The target is the PsbP C-terminal domain-containing protein from Treponema pedis.

Target sequence: MKKMFIAVLFCTLFFAAASAQNSCTDKSGNFTFIMPDGWTAVNVSGAQYKLAAGLTIENFTQNISAVREKYSGTLEEYVEEAKKNILNSEILKEEEFGNDYNAEAKKIVFETVYENLLLKQYLYIFKIDNVCFLFTCSCLADEPEEIEDVFDESMKTFHTLHKEM

Starting nanobody, numbered sequentially like the target: QVQLQESGGGLVQAGGSLRLSCAASGNISGIVYTGWYRQAPGKERELVAGIYSDGSTDYADSVKGRFTISRDNAKNTVYLQMNSLKPEDTAVYYCAVVREVRNGFLPGSVYWGQGTQVTVSS

Modelled complex:
Amino acid sequence: MKKMFIAVLFCTLFFAAASAQNSCTDKSGNFTFIMPDGWTAVNVSGAQYKLAAGLTIENFTQNISAVREKYSGTLEEYVEEAKKNILNSEILKEEEFGNDYNAEAKKIVFETVYENLLLKQYLYIFKIDNVCFLFTCSCLADEPEEIEDVFDESMKTFHTLHKEM
Amino acid sequence: QVQLQESGGGLVQAGGSLRLSCAASGNISGIVYTGWYRQAPGKERELVAGIYSDGSTDYADSVKGRFTISRDNAKNTVYLQMNSLKPEDTAVYYCAVVREVRNGFLPGSVYWGQGTQVTVSS
Repeated sequence: MKKMFIAVLFCTLFFAAASAQNSCTDKSGNFTFIMPDGWTAVNVSGAQYKLAAGLTIENFTQNISAVREKYSGTLEEYVEEAKKNILNSEILKEEEFGNDYNAEAKKIVFETVYENLLLKQYLYIFKIDNVCFLFTCSCLADEPEEIEDVFDESMKTFHTLHKEM
Repeated sequence: QVQLQESGGGLVQAGGSLRLSCAASGNISGIVYTGWYRQAPGKERELVAGIYSDGSTDYADSVKGRFTISRDNAKNTVYLQMNSLKPEDTAVYYCAVVREVRNGFLPGSVYWGQGTQVTVSS
């Protein structure tokens, strides 16, 4: 009995550690998240964002973009300003989002048109101290709904590398 | 939309050189980054070298001093000069561009080439 439990724990720990290799970290080291399997981090100089790229389907590459900015207001105030930039698009879902690091977050799902493509965008907005992190997960609107679970699992791993003030 | 045409791959002996080209066409305004990535069989795709709109560059440690990325703006083409090639450089090499867009919450879009094979024999 005791030996069997020890073996199970070791296998579980090794498997979990091996599956955490796909990190996307801000160049300055302020934050990190785990990308979906097979995704690639794409660095962009001079931008205030980090980009992870997934599958290309019908000339659109699935992506997660991250922008950080200082913000002294509340998460709710930031979210209301962000929603003004959803230009005549239908908001499909707005809900609280739970993260593995107890970050305060809001999730907004909407559709938008980009160069004649109908996209579905999953916006995850975190506020940590005086900093907002805006994650936009984008795919074609007709992709299977399982893609939302993929984005949720990735965003659950988001955390800062040091306390934001 | 952006279209990428990669060329310059092939078979070369260890110690040799190749020059890869990535020519961009279509809606190329707003390209802020071009990178070369590679993927060996059974491995994850990894960054090799990147060049930013301000001309700064970035290299993987494994290629520093051997590879040089450069850009010809008149031809909308990014080059990867690969010198002192080793068998471990064998991979499919992919060009990627990021085009900055100001459409709500899509600050950039990523376009990939189809890849070009580089094979370095020992």

All structures and binding effects here come from computation rather than measurement.

N103->M/F105->L: predicted binding deteriorates sharply from the starting design, our first working design. Both positions lie in the binder's CDR3 loop. N103 has no stable contact, whereas F105 rests in a largely hydrophobic patch formed by target N85, I86, F110, L123, L134 and T136. The variant yields no reliable model of the complex, so we cannot tell which mutation does the damage.

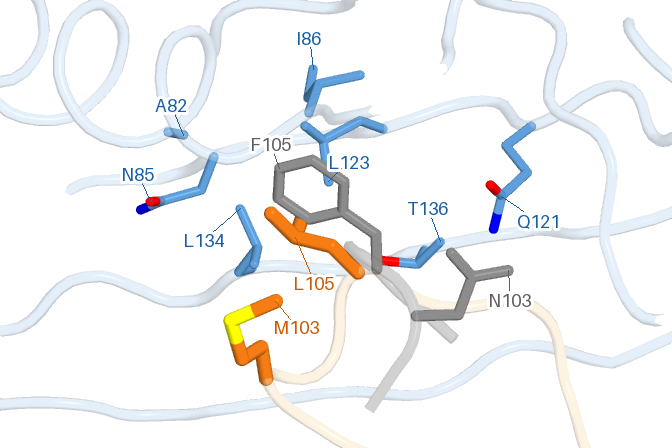
F105->L/N103->M near target N85, I86, L123 and L134, with old side chains gray, new ones orange and target residues blue. In every panel, a dashed line is a polar contact in that particular model; the text counts only contacts that most of the models share.

Here V98->L/F105->T greatly lowers predicted binding. Before the change, binder V98 in CDR3 lies against target V44 and L51. Leucine adds bulk there, while threonine brings a hydroxyl to the greasy patch around position 105. Either could be costly, and again there is no trustworthy structure to consult.

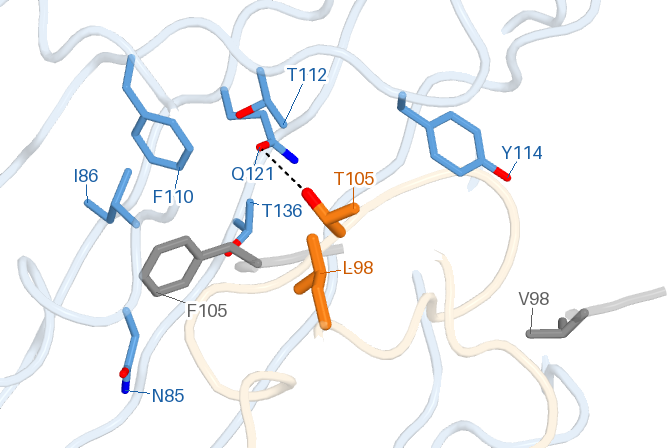
F105->T/V98->L, with target N85, I86, F110 and T136.

For L106->I, the computed outcome is negative for binding. Binder L106 contacts the aromatic target residues F60 and Y114, and the isoleucine variant cannot be placed with confidence. The two side chains are equal in size, but isoleucine branches closer to the backbone, which suggests that shape matters here as well as hydrophobicity.

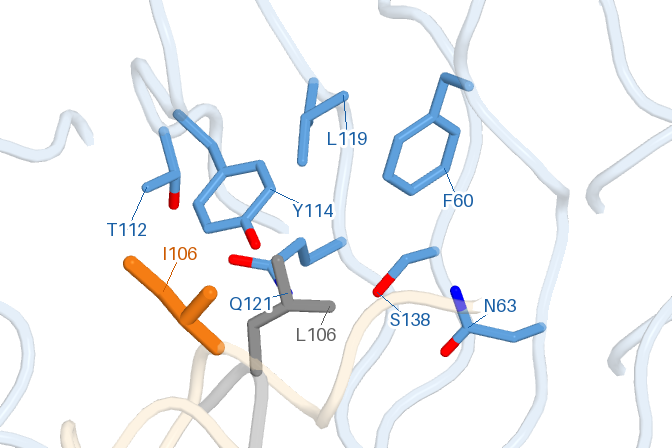
L106->I, with target F60, Y114 and L119.

G104->P/L106->F: predicted binding improves over the working design. Binder G104 had no lasting contact, but proline lies against target N85 and may stiffen the loop. F106 keeps target F60 and Y114 and also reaches L119, a natural setting for an aromatic ring. The backbone of binder F105 gains a hydrogen bond to target S65, while binder Y52 and D58 lose their polar links to target K27. The credit cannot be divided, and both mutations enter the working design.

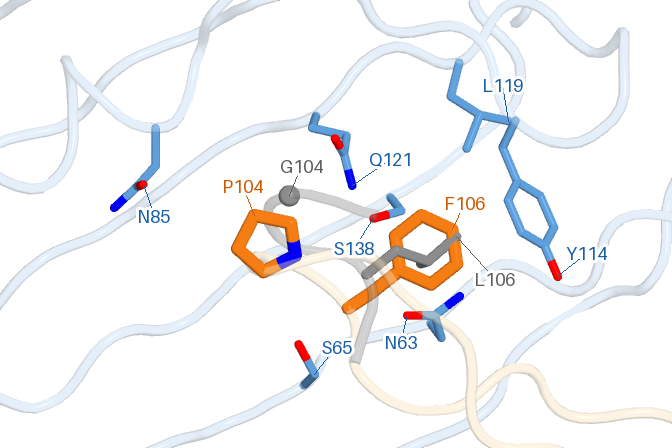
L106->F/G104->P, with target N85, Y114, L119 and Q121.

Here F106->Y/Y111->H lowers predicted binding. Binder Y106 retains target Y114 but loses F60 and L119, perhaps because its hydroxyl is awkward among nonpolar neighbors. Further along CDR3, Y111 only grazed target T61, Y114 and E115, and histidine makes no persistent contact. Either change could contribute, and a new hydrogen bond from binder Q1 to target E115 does not compensate.

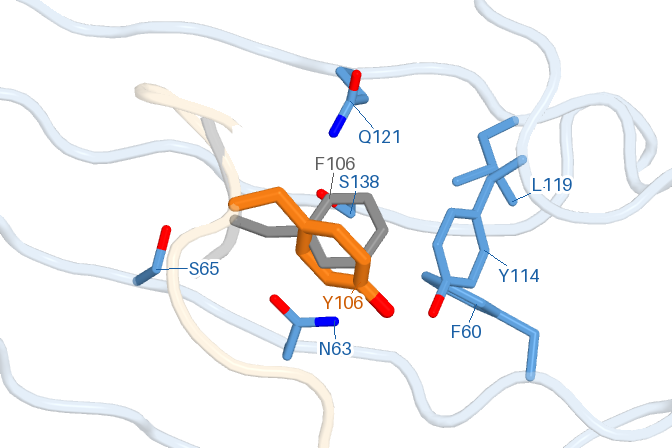
F106->Y, with target F60, Y114 and L119.

With E100->T, the computed outcome is strongly negative for binding. Binder E100 in CDR3 hydrogen-bonds to target Y49, whereas threonine holds no steady contact. Glutamate's length probably lets it reach the tyrosine hydroxyl, so a shorter polar residue is a poor substitute.

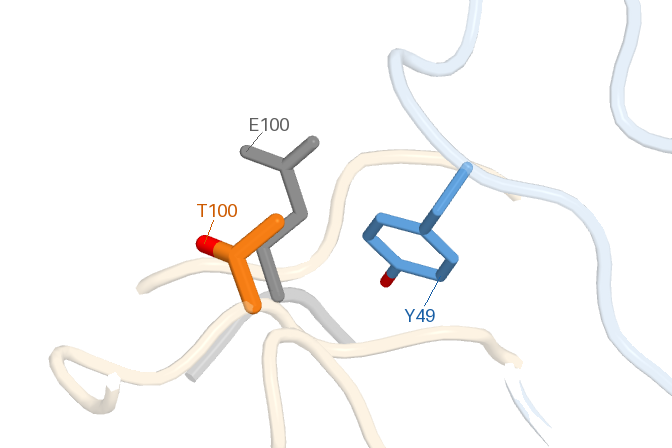
E100->T, with target Y49.

V98->L/F105->Y: predicted binding deteriorates versus the working design. Binder L98 keeps target V44 and L51 and adds Y49. Binder Y105 picks up target A82 but gives up packing with F110, L123 and T136, along with the backbone hydrogen bond to S65. Its backbone bond to T136 survives. These losses hint that tyrosine fits the patch poorly, although L98 may share the blame.

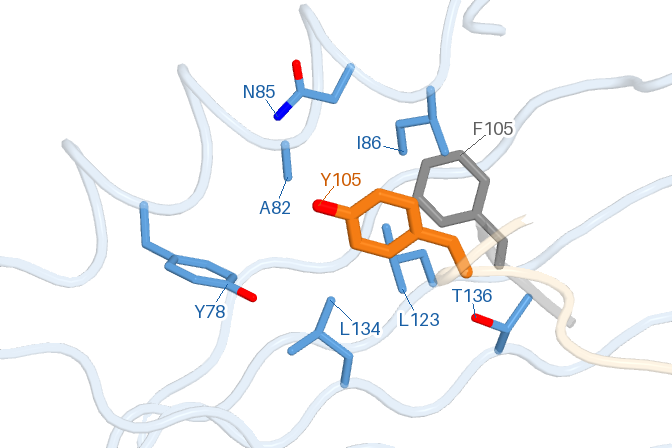
F105->Y, with target A82, N85, I86, L123 and L134.

Here F106->R reduces predicted binding. Arginine abandons target F60, Y114 and L119 and merely brushes Q121. The surrounding loop rearranges too: binder F105 loses its backbone bonds to target S65 and T136, and binder P104 bonds to T136 instead. A charged side chain seems unable to settle where the nonpolar ring sat.

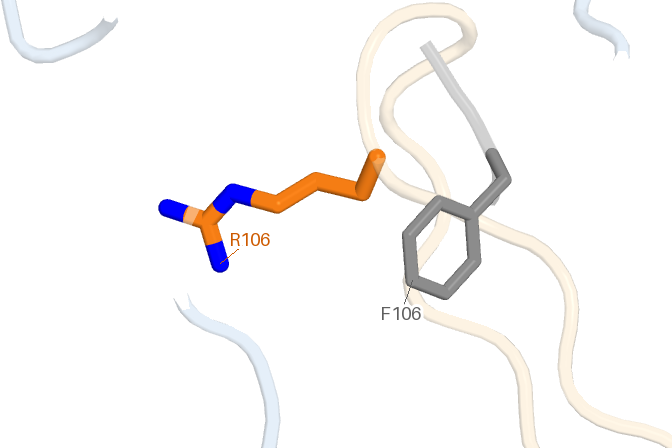
F106->R, with the old binder superimposed on the new pose and no target residue near enough to draw.

For G108->P, the computed effect on binding is strongly negative. Binder G108 in CDR3 only skims target L51, and with proline no dependable complex emerges. Proline restricts the backbone and removes its amide hydrogen, which may be hard to accommodate directly after binder P107.

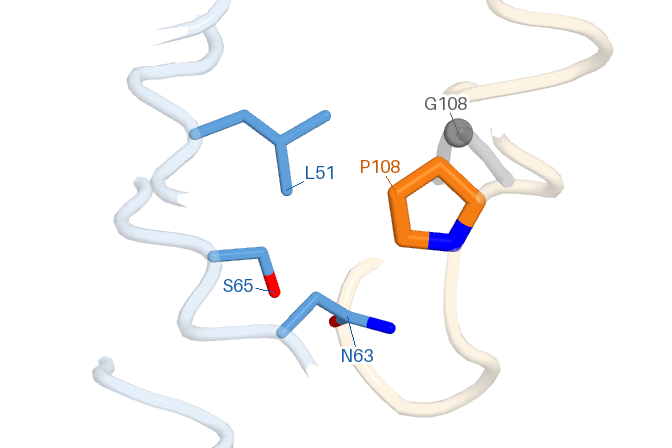
G108->P, with target L51, N63 and S65.

P107->V: predicted binding falls far below that of the working design. Binder P107 sits against target Y49 and S65, while valine contacts Y114 instead. Binder F106 now meets target Y49, and binder F105 loses its backbone bonds to target S65 and T136. Effects spreading this far suggest that proline holds the loop in shape for its neighbors.

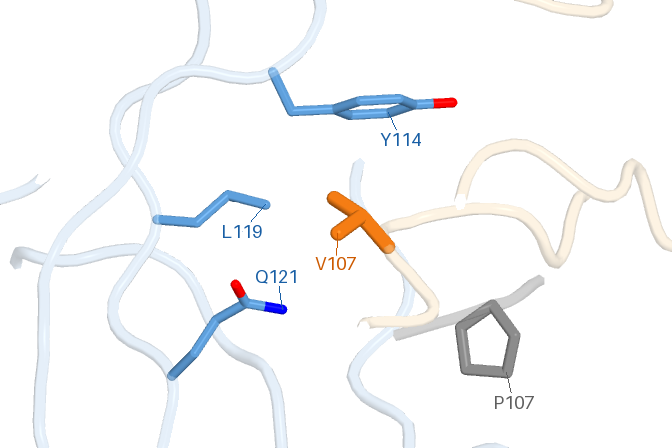
P107->V, with the old binder superimposed on the new pose and target Y114, L119 and Q121.

Here P104->W/V110->Y sharply lowers predicted binding. Binder W104 contacts target V67 in place of N85. Binder V110, also in CDR3, rested on target A53 and T61, with a backbone hydrogen bond to T61. Tyrosine spreads further, onto target V42, L51 and N63, but loses that bond. The whole binder shifts, and its F105 and P107 lose contacts, so the added bulk at one or both positions probably displaces the loop.

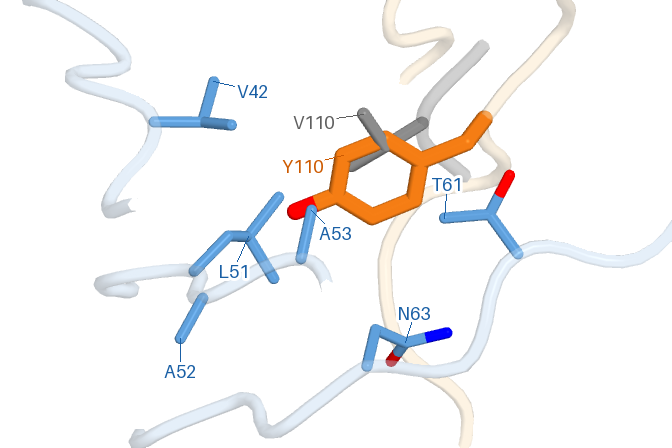
V110->Y, with target V42, L51, A53, T61 and N63.

With V110->L alone, the computed outcome is negative for binding. Leucine preserves the packing on target A53 and T61 and the backbone bond to T61, and even adds V42. The contacts do not explain the decline. One possibility is that valine's compact, branched shape better suits an extended backbone beside these target residues.

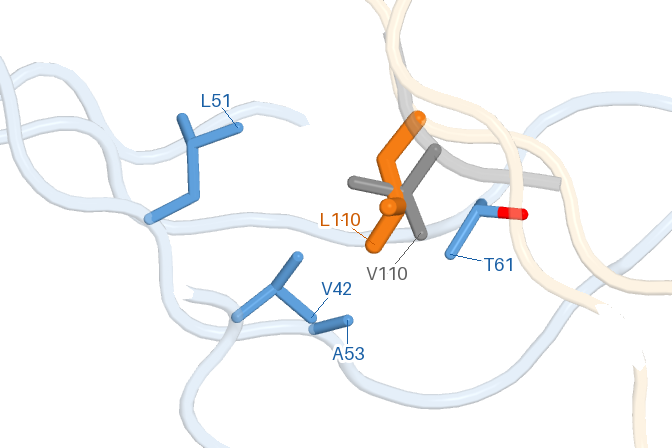
V110->L, with target V42, L51, A53 and T61.

R99->Q/V110->T: predicted binding deteriorates severely versus the working design. Binder R99 in CDR3 hydrogen-bonds to target Y114 and forms a salt bridge with E115, which neutral glutamine cannot do. Threonine keeps valine's shape but places a hydroxyl near target A53. With no credible model of the complex, both remain possible causes.

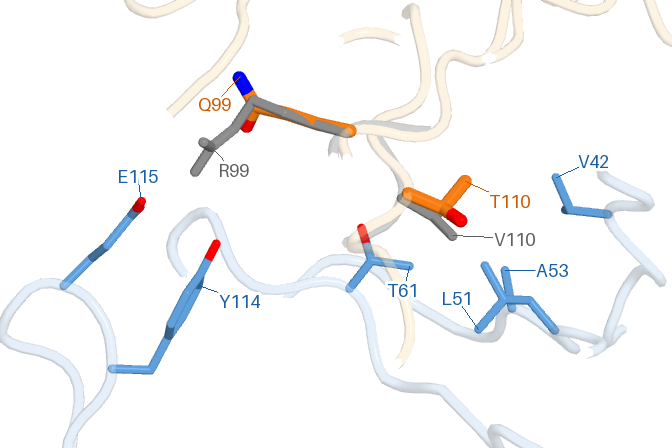
V110->T/R99->Q, superimposed on the earlier design's pose, with target A53, T61, Y114 and E115.

Here V101->I/F105->V greatly raises predicted binding. Binder I101 in CDR3 leans on target Y114, as valine did. Binder V105 keeps target N85, I86 and F110 and the backbone bond to T136, while shedding its other contacts. Binder N103 now hydrogen-bonds to the backbone of target N85, and binder Q1 touches target E115. A smaller residue at 105 may let the loop seat better, but the earlier leucine and threonine variants caution against crediting size alone, and I101 may contribute. Both mutations join the working design.

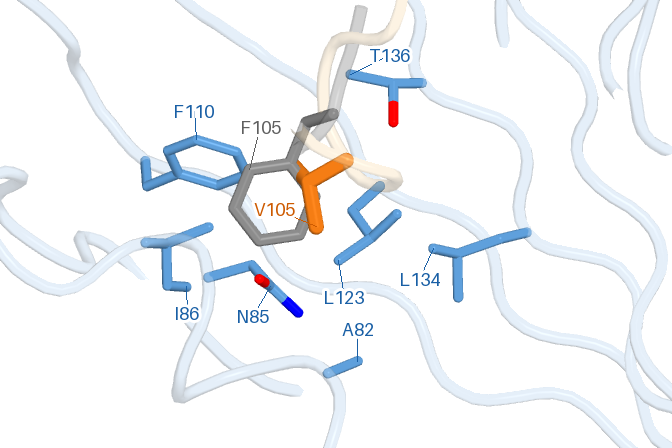
F105->V, with target N85, I86, F110 and T136.

For Y33->F/Y52->F, the computed outcome is strongly negative for binding. Binder Y33 in CDR1 lies on target V42 and V44. Binder Y52 in CDR2 lies on target V44 and S45 and hydrogen-bonds to the S45 backbone. The variant has no reliable bound structure. Since only the hydroxyls are removed, at least one apparently matters, and the bond made by Y52 is a plausible reason.

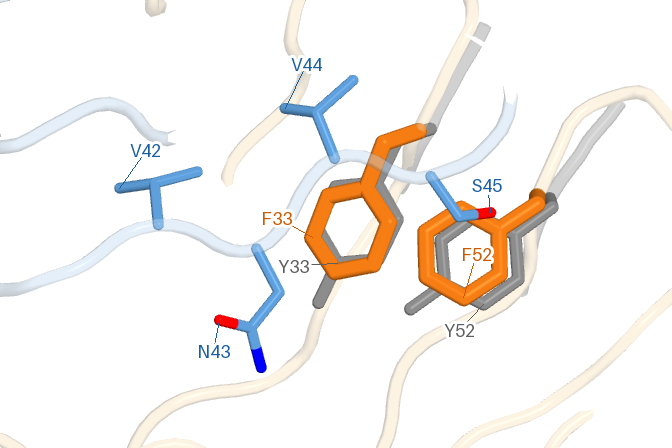
Y52->F/Y33->F, with target V42, N43, V44 and S45.

Y33->L/F106->M: predicted binding drops steeply from the working design. Binder L33 only grazes the target stretch from V42 to V44, and binder M106 holds target Y114 without F60 or L119. Binder E100 also loses its hydrogen bond to target Y49. Both mutations trade a flat ring for a more flexible chain, and either may leave its surface poorly covered.

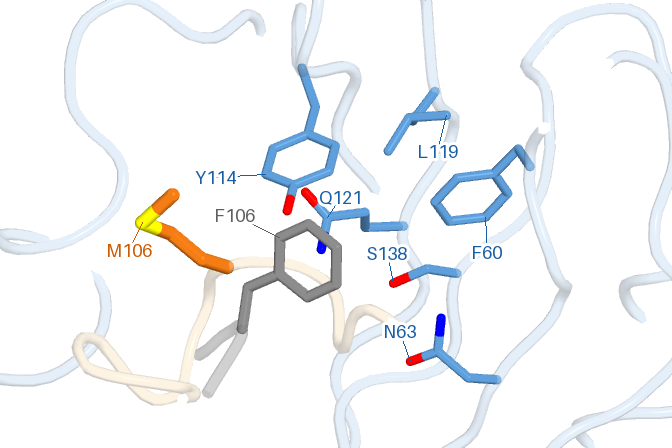
F106->M, with target F60, Y114 and L119.

Here G108->F raises predicted binding. Where glycine hardly reached target L51 and N63, phenylalanine packs against V44, Y49 and L51, apparently filling vacant hydrophobic space without proline's backbone constraint. Binder Y33 and V98 give up target V44, and Y33 also leaves V42. In exchange, binder Y33 and D58 hydrogen-bond to target N43, and binder framework residue Y37 bonds to its backbone. F108 becomes part of the working design.

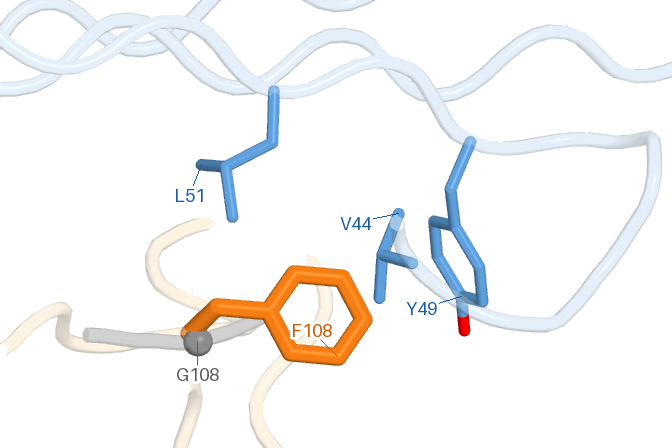
G108->F, with target V44, Y49 and L51.

With Y33->N/V105->P, the computed effect on binding is strongly negative. Binder N33 bonds to the backbone of target N43 but lacks tyrosine's packing there. In the current working design, V105 touches target A82, N85 and L123. Proline touches N85, I86 and L134 instead, keeping the backbone bond to T136. Binder Y37 and N103 lose their hydrogen bonds to the target backbone, and binder F106 loses target F60. Both regions are disturbed, so neither mutation can be singled out.

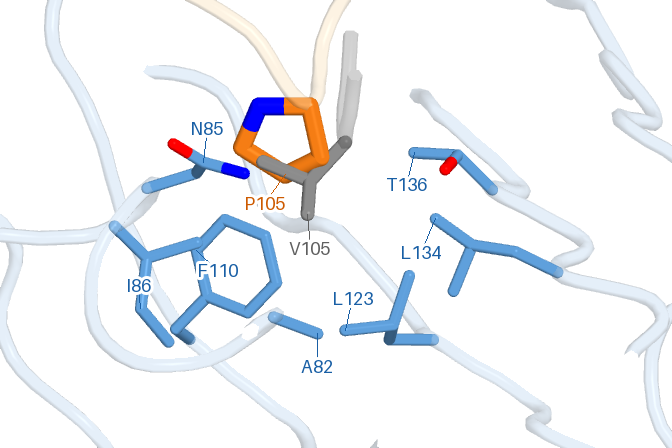
V105->P, with target A82, N85, I86, L123 and L134.

The best design overall carries V101->I/G104->P/F105->V/L106->F/G108->F. It is predicted to bind far better than the starting nanobody, and its interface is modelled with confidence.

Final sequence: QVQLQESGGGLVQAGGSLRLSCAASGNISGIVYTGWYRQAPGKERELVAGIYSDGSTDYADSVKGRFTISRDNAKNTVYLQMNSLKPEDTAVYYCAVVREIRNPVFPFSVYWGQGTQVTVSS

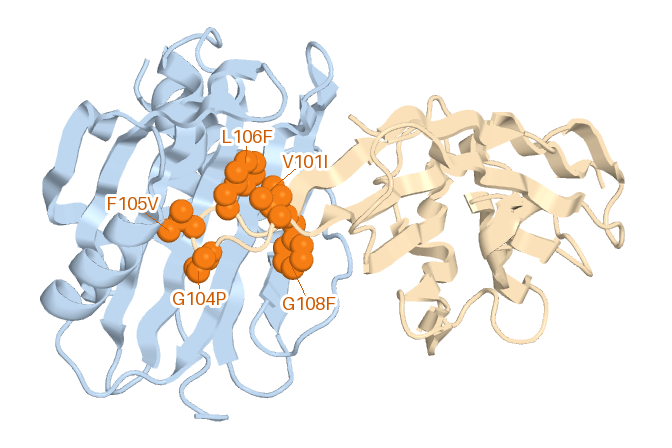
The whole final complex, with the target pale blue, the binder pale orange and side chains that differ from the start as orange spheres.

Against this target, the predictions favor a CDR3 that lays well-shaped nonpolar side chains across the target's strands. They favor phenylalanine at binder 106, against target F60, Y114, L119 and Q121, and at binder 108, against target V44, Y49 and L51. Compact valines suit binder 105, near target A82, N85 and L123, and binder 110, near target L51, A53 and T61, with backbone hydrogen bonds to T136 and T61 respectively. Proline is preferred at binder 107. Binder I101, P104 and V105 also belong to the favored combination, though each arrived with another mutation.

Around this core, the predictions favor keeping the binder's polar partners: R99 for target Y114 and E115, N103 for the backbone of target N85, and Y33, Y37 and D58 for target N43. Binder Y52 and E100 are also worth retaining, although their earlier hydrogen bonds are not seen in the final model. The single mutations argue against arginine or isoleucine at binder 106, threonine at 100, valine at 107, proline at 108 and leucine at 110. The paired ones suggest, less firmly, avoiding hydroxyls at 105, 106 and 110, bulky rings at 104 and 110, and replacement of the tyrosines at 33 and 52.